# Substitutions in a nanobody against a PilZ domain-containing protein

The target was a PilZ domain-containing protein from Parasphingorhabdus: MMQRQFKRGDHRVSTRSGVEILSEVREPGFGRVEAMIIDLSLTGFRMRCMTRLSGEKHIFMTLPSFAAIESRICWIESDYYGCEFVHGLHPAVFDHIVSRYPTLKVTGG

The starting binder was a nanobody of 123 residues: QVQLQESGGGLVQAGGSLRVSCAASGRALSTYTVAWFRQAPGKEREFLAAMAPSGRTHYGDSVRGRFTISRDYAKNSVDLQLDGLRPEDTAVYYCAAHSRTYIALYAELYAYWGQGTQVTVSS

Structure prediction before any mutation:
């Protein structure tokens, strides 16, 4: 006879494997920097970047093996950046990214 | 509900300084993300600076090094010190807030707005 006692804790760390994907981000007028893509949707992404980005201009985010994607920074919290694709992301391109990076967290879509 | 009121605008010579203040009533402003924007005639609102409840700050490139955002807990205000003013800084300066902890870079993401204070920099 086995009974498991549930612990009440809304603050438990997720057991989902959160594999961040190393990418390159370029802000026009500045050099290229590394960023870790945390999650992705058809409309945008969240990234962690140790370099402080201004967000004044559009950025270009490049996942390995993919073309650069024009994006904009919408919000900043600590080292995390919430970003939108300026032109969205074609569903076929999105599916291709997800297939190449199966551990990447997918949100909203 | 928070109500915001800007003050401290005025006329100043190029190279001068002003301090604009965003005072709040109703709630402690220290629990809000507060930002300053400006709008010159014929232009869109431009992000200048913001402070999260944590005290973390962010500045637009055009004002980094010249403007400084700070909180005054006694006055329940968030202030923007404007140094090295130039004629192109002439604008209406707006205070904005939202209850989330992130700093938003676009005006439409802020829920509460003051009425603005005019800053005019003469050459």
């Amino acid at each position: 006879m086995m009974q498991r006692q549930f612990k009440r804790g809304d603050h438990r760390v997720s057991t989902r494997s959160g594999v961040e994907i190393l990418s390159e981000v370029r802000e026009p007028g500045f050099g290229r920097v590394e960023a870790m893509i945390i999650d992705l949707s058809l409309t945008g992404f969240r990234m962690r970047c140790m370099t402080r980005l201004s967000g004044e201009k559009h950025i270009f985010m490049t996942l390995p093996s993919f073309a650069a994607i024009e994006s904009r920074i919408c919000w900043i919290e600590s080292d995390y950046y919430g970003c939108e694709f300026v032109h969205g992301l074609h569903p076929a391109v999105f599916d291709h990214i997800v297939s190449r990076y199966p551990t990447l967290k997918v949100t909203g879509g | 509900q928070v109500q915001l009121q800007e003050s401290g605008g005025g006329l100043v010579q190029a190279g001068g300084s002003l301090r604009v203040s965003c005072a709040a009533s109703g709630r402690a402003l220290s629990t809000y993300t507060v930002a300053w924007f400006r709008q010159a005639p014929g232009k869109e609102r431009e992000f200048l600076a913001a402070m999260a409840p944590s005290g973390r700050t962010h500045y637009g490139d055009s004002v980094r090094g010249r403007f400084t955002i700070s909180r005054d807990y006694a006055k329940n205000s968030v202030d923007l010190q404007l140094d090295g003013l130039r004629p192109e800084d002439t604008a209406v300066y707006y205070c904005a807030a939202h209850s989330r902890t992130y700093i938003a870079l676009y005006a439409e993401l802020y829920a509460y707005w003051g009425q603005g204070t005019q800053v005019t920099v003469s050459s």

The site centred on target strand residues Arg72 to Glu77, with Glu84 and the loop from Arg52 to Glu56 nearby. The binder's CDR3 made backbone hydrogen bonds to the strand, while CDR2 and the adjoining framework met the loop. Numbering is sequential along each chain, not by an antibody scheme.

All structures and binding outcomes here came from computational prediction, not measurement. Each design was built on, and compared with, the best one so far, called the reference.

## Design 1: Y106R

After Y106R, the binder showed a predicted gain in affinity over the starting sequence. Like the tyrosine, the CDR3 arginine packed on target Arg72 and Cys74, despite sharing Arg72's charge, and binder Leu109 gained contact with Cys74. Later models of this sequence showed a salt bridge from Arg106 to target Glu84, a possible reason for the gain. Y106R was carried forward.

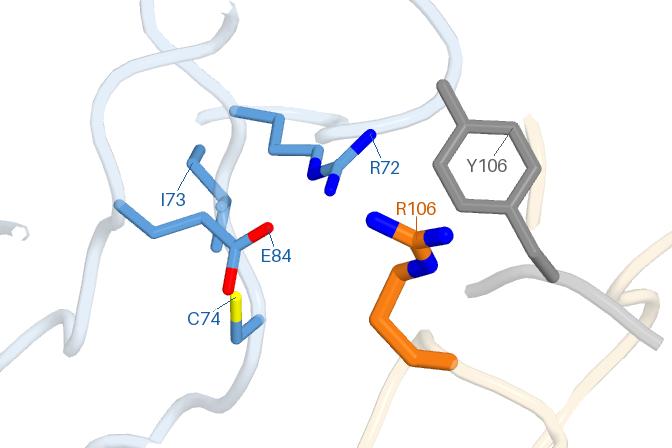
Y106R, with the old side chain in gray, the new one in orange, and target Arg72, Ile73, Cys74 and Glu84 in blue. Dashes in these pictures mark polar contacts in a single prediction; the description keeps to bonds found in a majority of the models.

## Design 2: Y59S

The Y59S mutant had enhanced predicted binding. Neither residue at this CDR2 position made lasting contact with the target, but binder Ser62 gained a hydrogen bond to target Glu56, and binder Asp61 packed on target Phe30. Removing the ring may have let this segment settle differently. Y59S joined the reference.

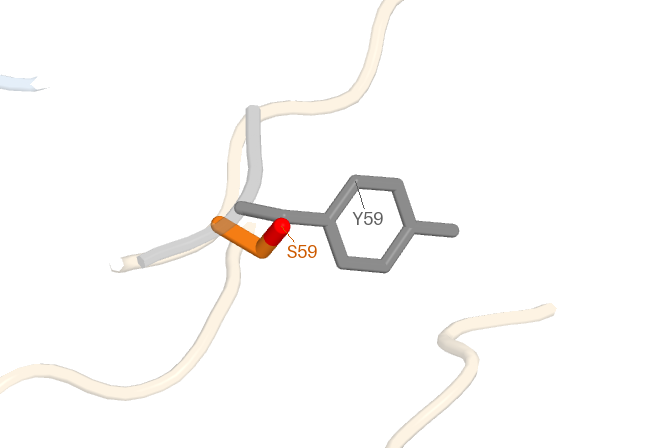
Y59S, with no target residue near enough to be drawn.

## Design 3: Y102F

For the binder carrying Y102F, predicted association was on par with the reference. Phenylalanine lay against target Trp75 and Glu77 as tyrosine had, suggesting that the hydroxyl contributed little at this CDR3 position. Tyr102 was retained.

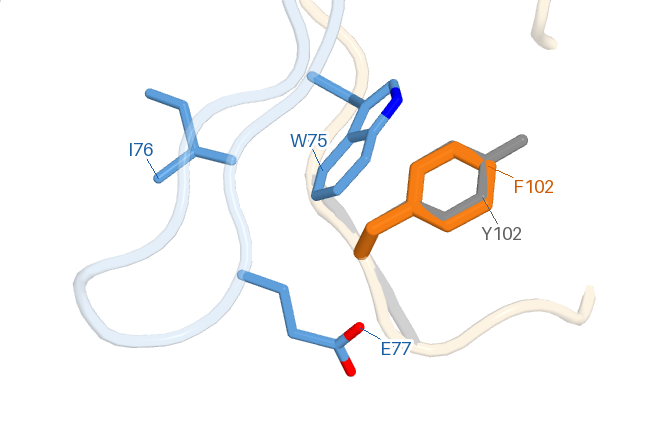
Y102F beside target Trp75, Ile76 and Glu77, with the old binder laid onto the new pose.

## Design 4: Y102S and L105I

After Y102S and L105I, the binder showed a large loss in predicted affinity. Ser102 still touched target Trp75 but not Glu77. In CDR3, Leu105 had packed on target Gly55, Ile73, Cys74 and Ile76; isoleucine kept the backbone bond to Cys74 but lost the packing there. The salt bridge from binder Arg106 to target Glu84 also disappeared. Either substitution could have been responsible, and neither was kept.

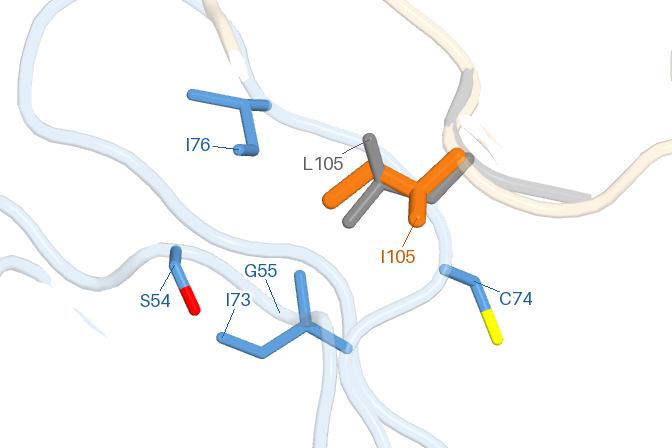
L105I among target Gly55, Ile73, Cys74 and Ile76.

## Design 5: L105V and L109G

With L105V and L109G, predicted binding was greatly diminished. The complex could not be modelled with confidence, so the new contacts were unknown. Both CDR3 leucines had packed on target Cys74, and shortening them removed hydrophobic surface, but their separate effects could not be judged. The pair was dropped.

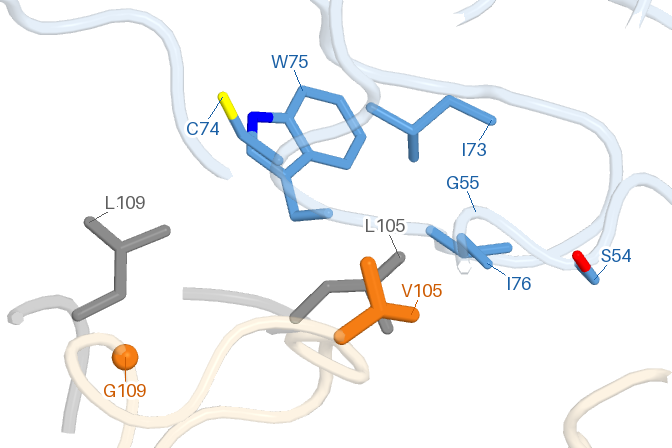
L105V and L109G near target Gly55, Ile73, Cys74, Trp75 and Ile76.

## Design 6: L105Y

For the binder carrying L105Y, predicted association was strongly disfavored, and no reliable pose emerged. Tyrosine's rigid ring and polar tip probably did not fit where leucine had nestled between target Gly55, Ile73 and Ile76. Leu105 stayed.

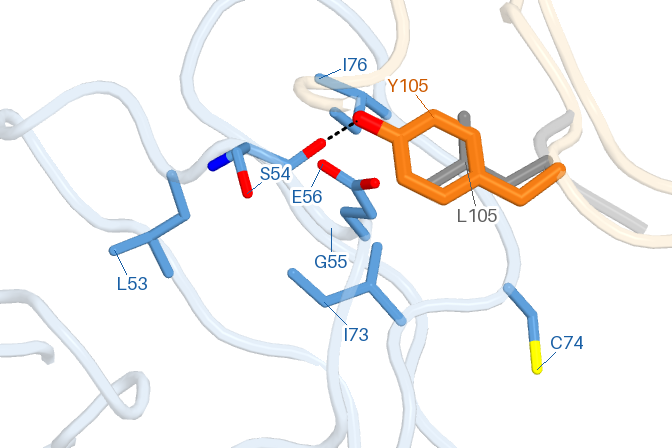
L105Y near target Ser54, Gly55, Ile73, Cys74 and Ile76.

## Design 7: Y102D and L109Y

After Y102D and L109Y, modelled affinity fell far below the reference. Asp102 still touched target Trp75 and Glu77, but placed a negative charge beside that glutamate. Tyr109 packed on target Cys74 as leucine had. Repulsion and loss of the ring at 102 were plausible causes, though this design could not isolate them. Both substitutions were discarded.

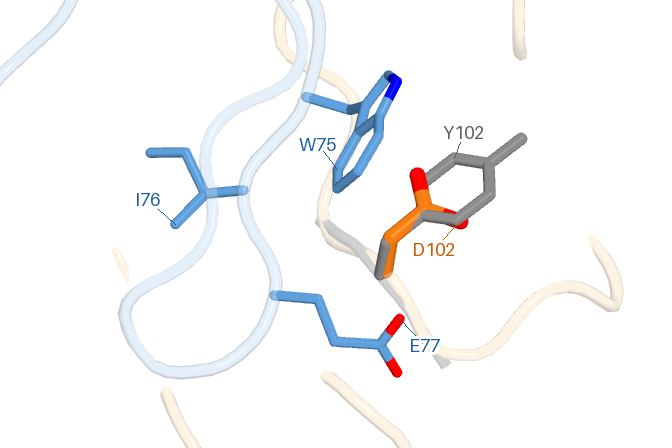
Y102D beside target Trp75, Ile76 and Glu77.

## Design 8: T101N and R106K

The mutant with T101N and R106K had diminished predicted binding. In CDR3, Thr101 had hydrogen-bonded to target Glu77, which asparagine only grazed. Lys106 kept the salt bridge to target Glu84 and the packing on Cys74, but no longer lay against Arg72, perhaps for lack of arginine's flat guanidinium group. Each seemingly conservative change thus cost an interaction, and neither was adopted.

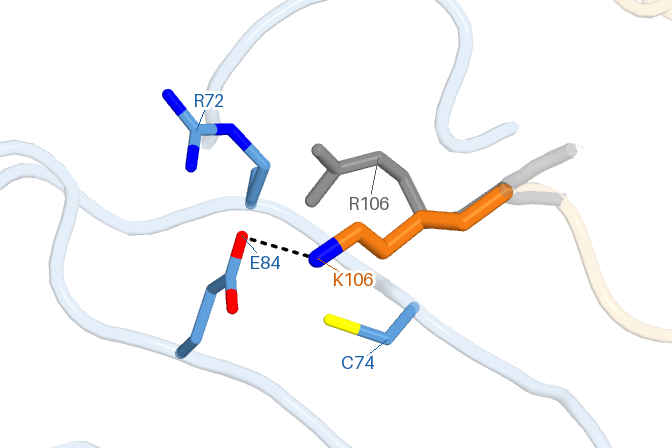
R106K beside target Arg72, Cys74 and Glu84.

## Design 9: T101F and Y102I

For the binder carrying T101F and Y102I, computed association was far less favorable than for the reference. Phe101, lacking a hydroxyl, lost the hydrogen bond to target Glu77 and found no stable contact in its place. Ile102 still packed on target Trp75 and Glu77. The missing bond may have mattered, but so may the missing ring at 102. The reference stood.

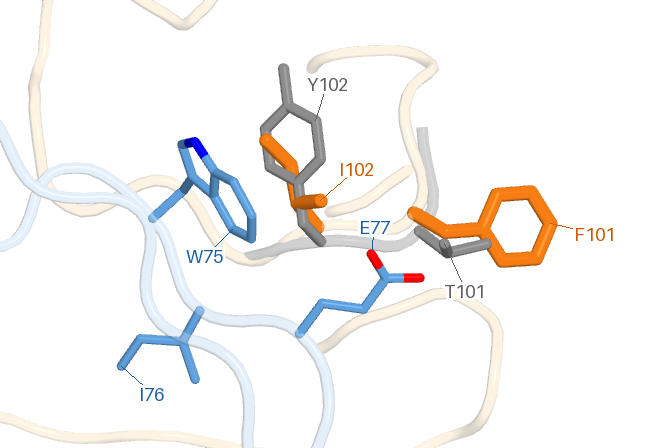
T101F and Y102I near target Trp75, Ile76 and Glu77.

## Design 10: L105V

After L105V alone, the binder showed a steep loss in predicted affinity. Valine kept the backbone bond to target Cys74 and packed on Ile73 and Cys74, but no longer reached Gly55 or Ile76. With tyrosine also disfavored, the position appeared to require a close fit of size and shape. Leucine was retained.

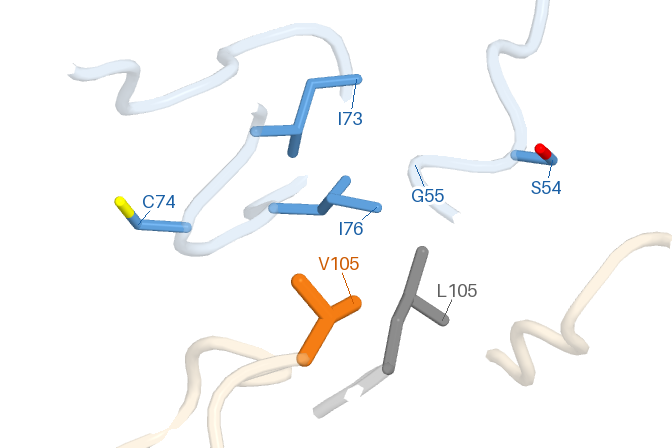
L105V among target Gly55, Ile73, Cys74 and Ile76.

## Design 11: Y102W

The Y102W mutant had reduced predicted binding. Tryptophan packed on target Trp75 and Glu77 just as tyrosine had, so the contacts did not explain the loss. Since phenylalanine had been tolerated, a single ring may have suited the space better than the bulkier indole. Y102W was not kept.

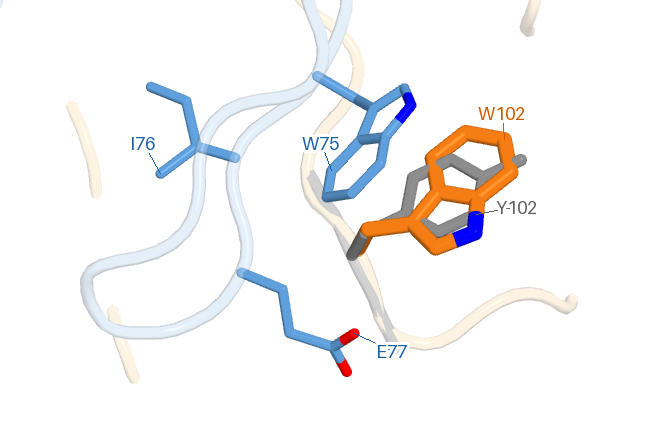
Y102W beside target Trp75, Ile76 and Glu77.

## Design 12: T33S and A111D

For the binder carrying T33S and A111D, predicted association was favored over the reference. Neither position 33 in CDR1 nor 111 in CDR3 touched the target consistently, before or after. The contacts therefore offered no explanation, and neither substitution could be credited alone. Both were carried forward.

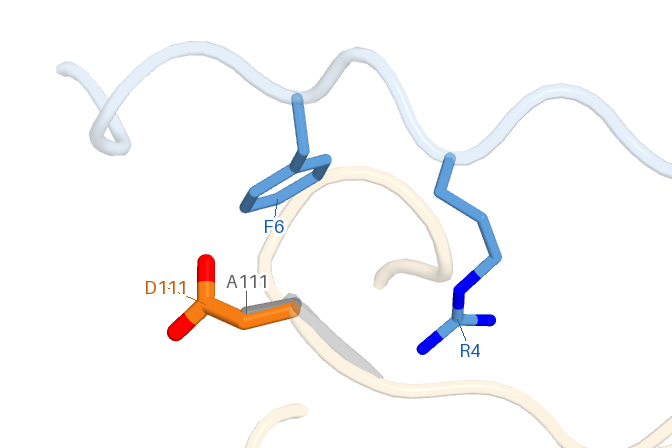
A111D near target Arg4 and Phe6, with the old binder laid onto the new pose.

## Design 13: T57R and Y102P

After T57R and Y102P, the binder lost much of its predicted affinity. In CDR2, Thr57 had made a backbone hydrogen bond to target Arg52, whereas arginine made no persistent contact. Pro102 still packed on target Trp75 and Glu77, but the pose moved: binder His98, Ala104 and Leu109 came against Trp75, and binder Arg56 lost its bond to the backbone of target Ser78. Added positive charge near Arg52 or proline's constraint on CDR3 could have driven the shift. Neither change was kept.

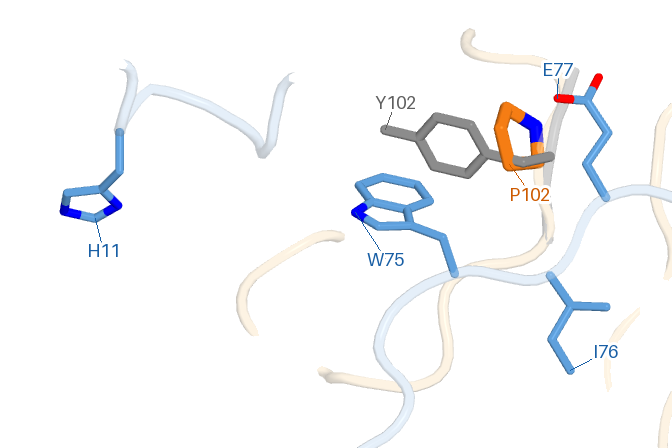
Y102P near target His11, Trp75, Ile76 and Glu77.

## Design 14: I103F and R106W

With I103F and R106W, modelled binding was sharply diminished. Phe103 in CDR3 kept the backbone bond to target Ile76 and added packing on it. Trp106 packed on target Arg72, Cys74 and Glu84 and bonded to the Ile73 backbone, but could not form the salt bridge. Binder Arg56 also lost its hold on target Ser78. The added contacts apparently did not offset these losses, and the pair was dropped.

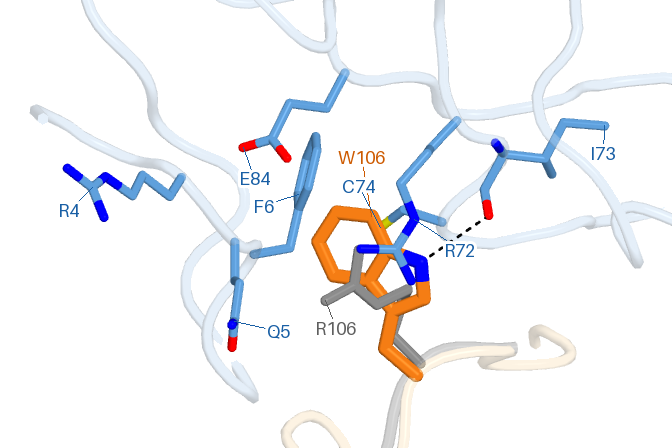
R106W near target Arg72, Ile73, Cys74 and Glu84.

## Design 15: Y102I and L109F

For the binder carrying Y102I and L109F, predicted association was disfavored relative to the reference. Ile102 preserved the packing on target Trp75 and Glu77, and Phe109 that on Cys74. Elsewhere, hydrogen bonds were lost from binder Arg56 to target Ser78 and from binder Asp61 to target Ser54. The binder may have been seated differently, though which substitution mattered was unclear. Neither was adopted.

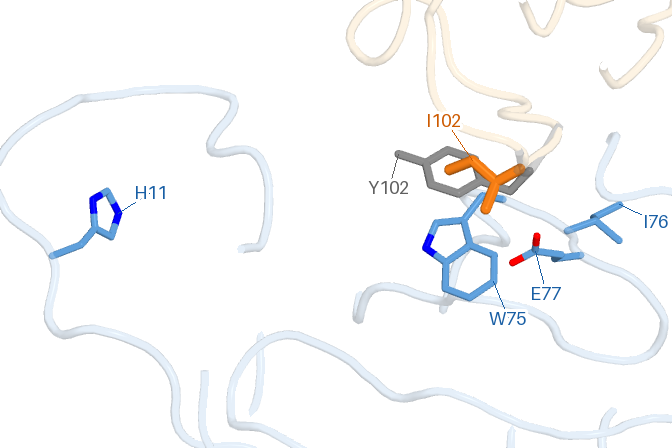
Y102I near target His11, Trp75, Ile76 and Glu77.

## Design 16: H58M and D111A

After H58M and D111A, predicted affinity dropped steeply, and the modelled pose was too uncertain to interpret. In CDR2, His58 had bonded to the backbone of target Ser54 and packed on Ser54 and Ile76. Methionine's side chain could not supply that hydrogen bond, but D111A also undid part of design 12, leaving the cause open. The reference was unchanged.

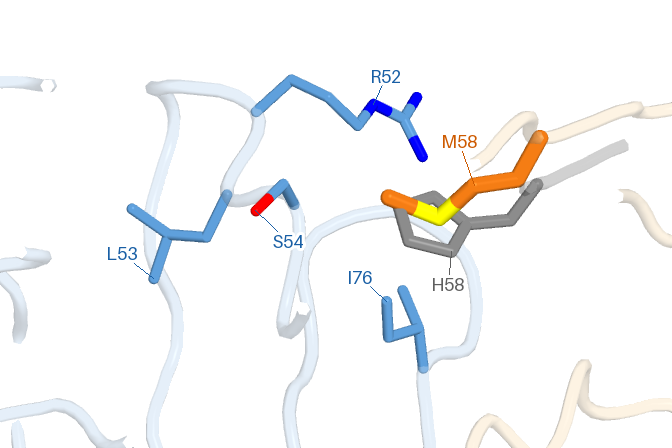
H58M near target Arg52, Leu53, Ser54 and Ile76.

## Design 17: L105I and D111A

The mutant with L105I and D111A had greatly diminished predicted binding. Ile105 kept the backbone bond to target Cys74 but lost packing on Gly55 and Cys74, while position 111 still made no regular contact. Binder His58 gained packing on target Arg52, and binder Asp61 approached the like charge of target Glu27. As with valine, branching next to the backbone may have spoiled the fit at 105, although isoleucine was never tested alone. Both changes were discarded.

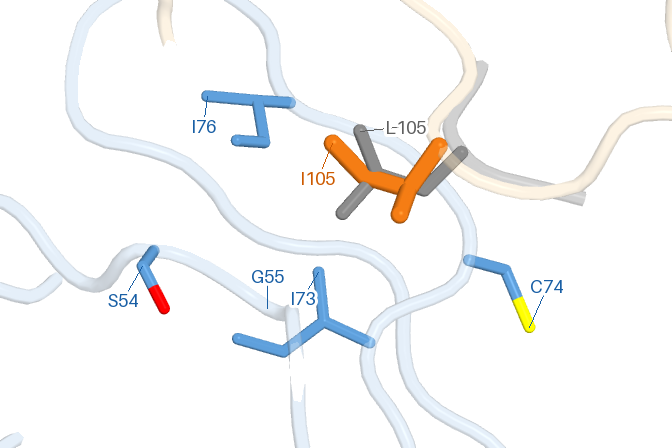
L105I among target Gly55, Ile73, Cys74 and Ile76.

## Design 18: L109Y

For the binder carrying L109Y, predicted association was about level with the reference. Tyrosine kept the contact with target Cys74 and extended to Trp75, while binder Arg56 lost its bond to target Ser78. This tolerance suggested that Y102D had been the main problem in design 7, albeit on an earlier reference. Leu109 was retained.

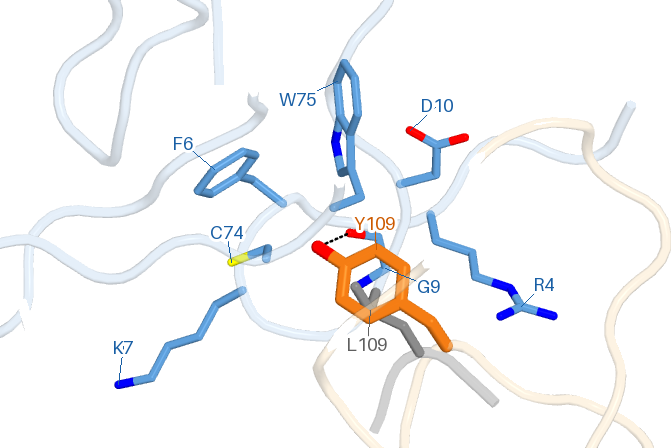
L109Y near target Arg4, Phe6, Cys74 and Trp75.

## The best design

Design 12, combining T33S, Y59S, Y106R and A111D, was the best overall: QVQLQESGGGLVQAGGSLRVSCAASGRALSTYSVAWFRQAPGKEREFLAAMAPSGRTHSGDSVRGRFTISRDYAKNSVDLQLDGLRPEDTAVYYCAAHSRTYIALRAELYDYWGQGTQVTVSS

Its predicted binding was far better than that of the starting nanobody, and its interface was modelled with confidence.

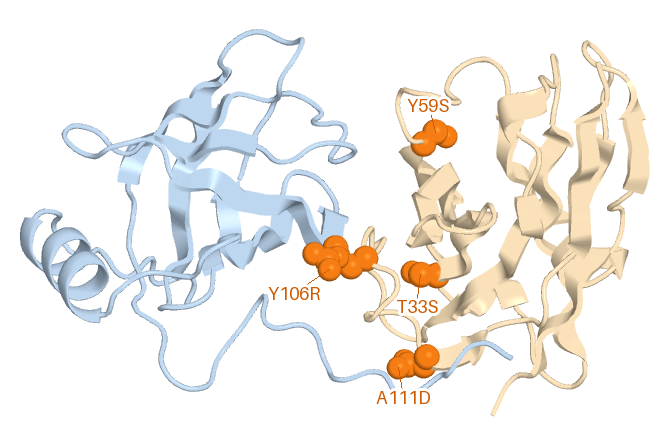
The final complex, with the target in pale blue, the binder in pale orange, and side chains that differ from the start as orange spheres.

## What this target wants from a binder

The predictions favored a CDR3 paired with the target strand through backbone bonds from binder Ile103 to Ile76 and from binder Leu105 to Cys74. Binder position 105 called for leucine, reaching across target Gly55, Ile73 and Ile76. Position 102 suited a single aromatic ring against target Trp75 and Glu77. Position 106 did best with arginine, packing on target Arg72 and pairing with Glu84, while 109 accepted leucine or tyrosine against Cys74.

The favored designs also kept hydrogen bonds from binder Thr101 to target Glu77 and from binder His58 to target Ser54, though neither residue was changed alone. Binder Arg56, Thr57, Asp61 and Ser62 added polar contacts with target Ser78, Arg52, Ser54 and Glu56. Away from direct contact, the predictions preferred binder Ser59, and Ser33 together with Asp111.

They argued against valine, tyrosine and probably isoleucine at binder position 105, and against tryptophan and probably aspartate at 102. They also cautioned against trading the hydrogen bonds or the salt bridge for hydrophobic bulk, since no design that did so matched its reference.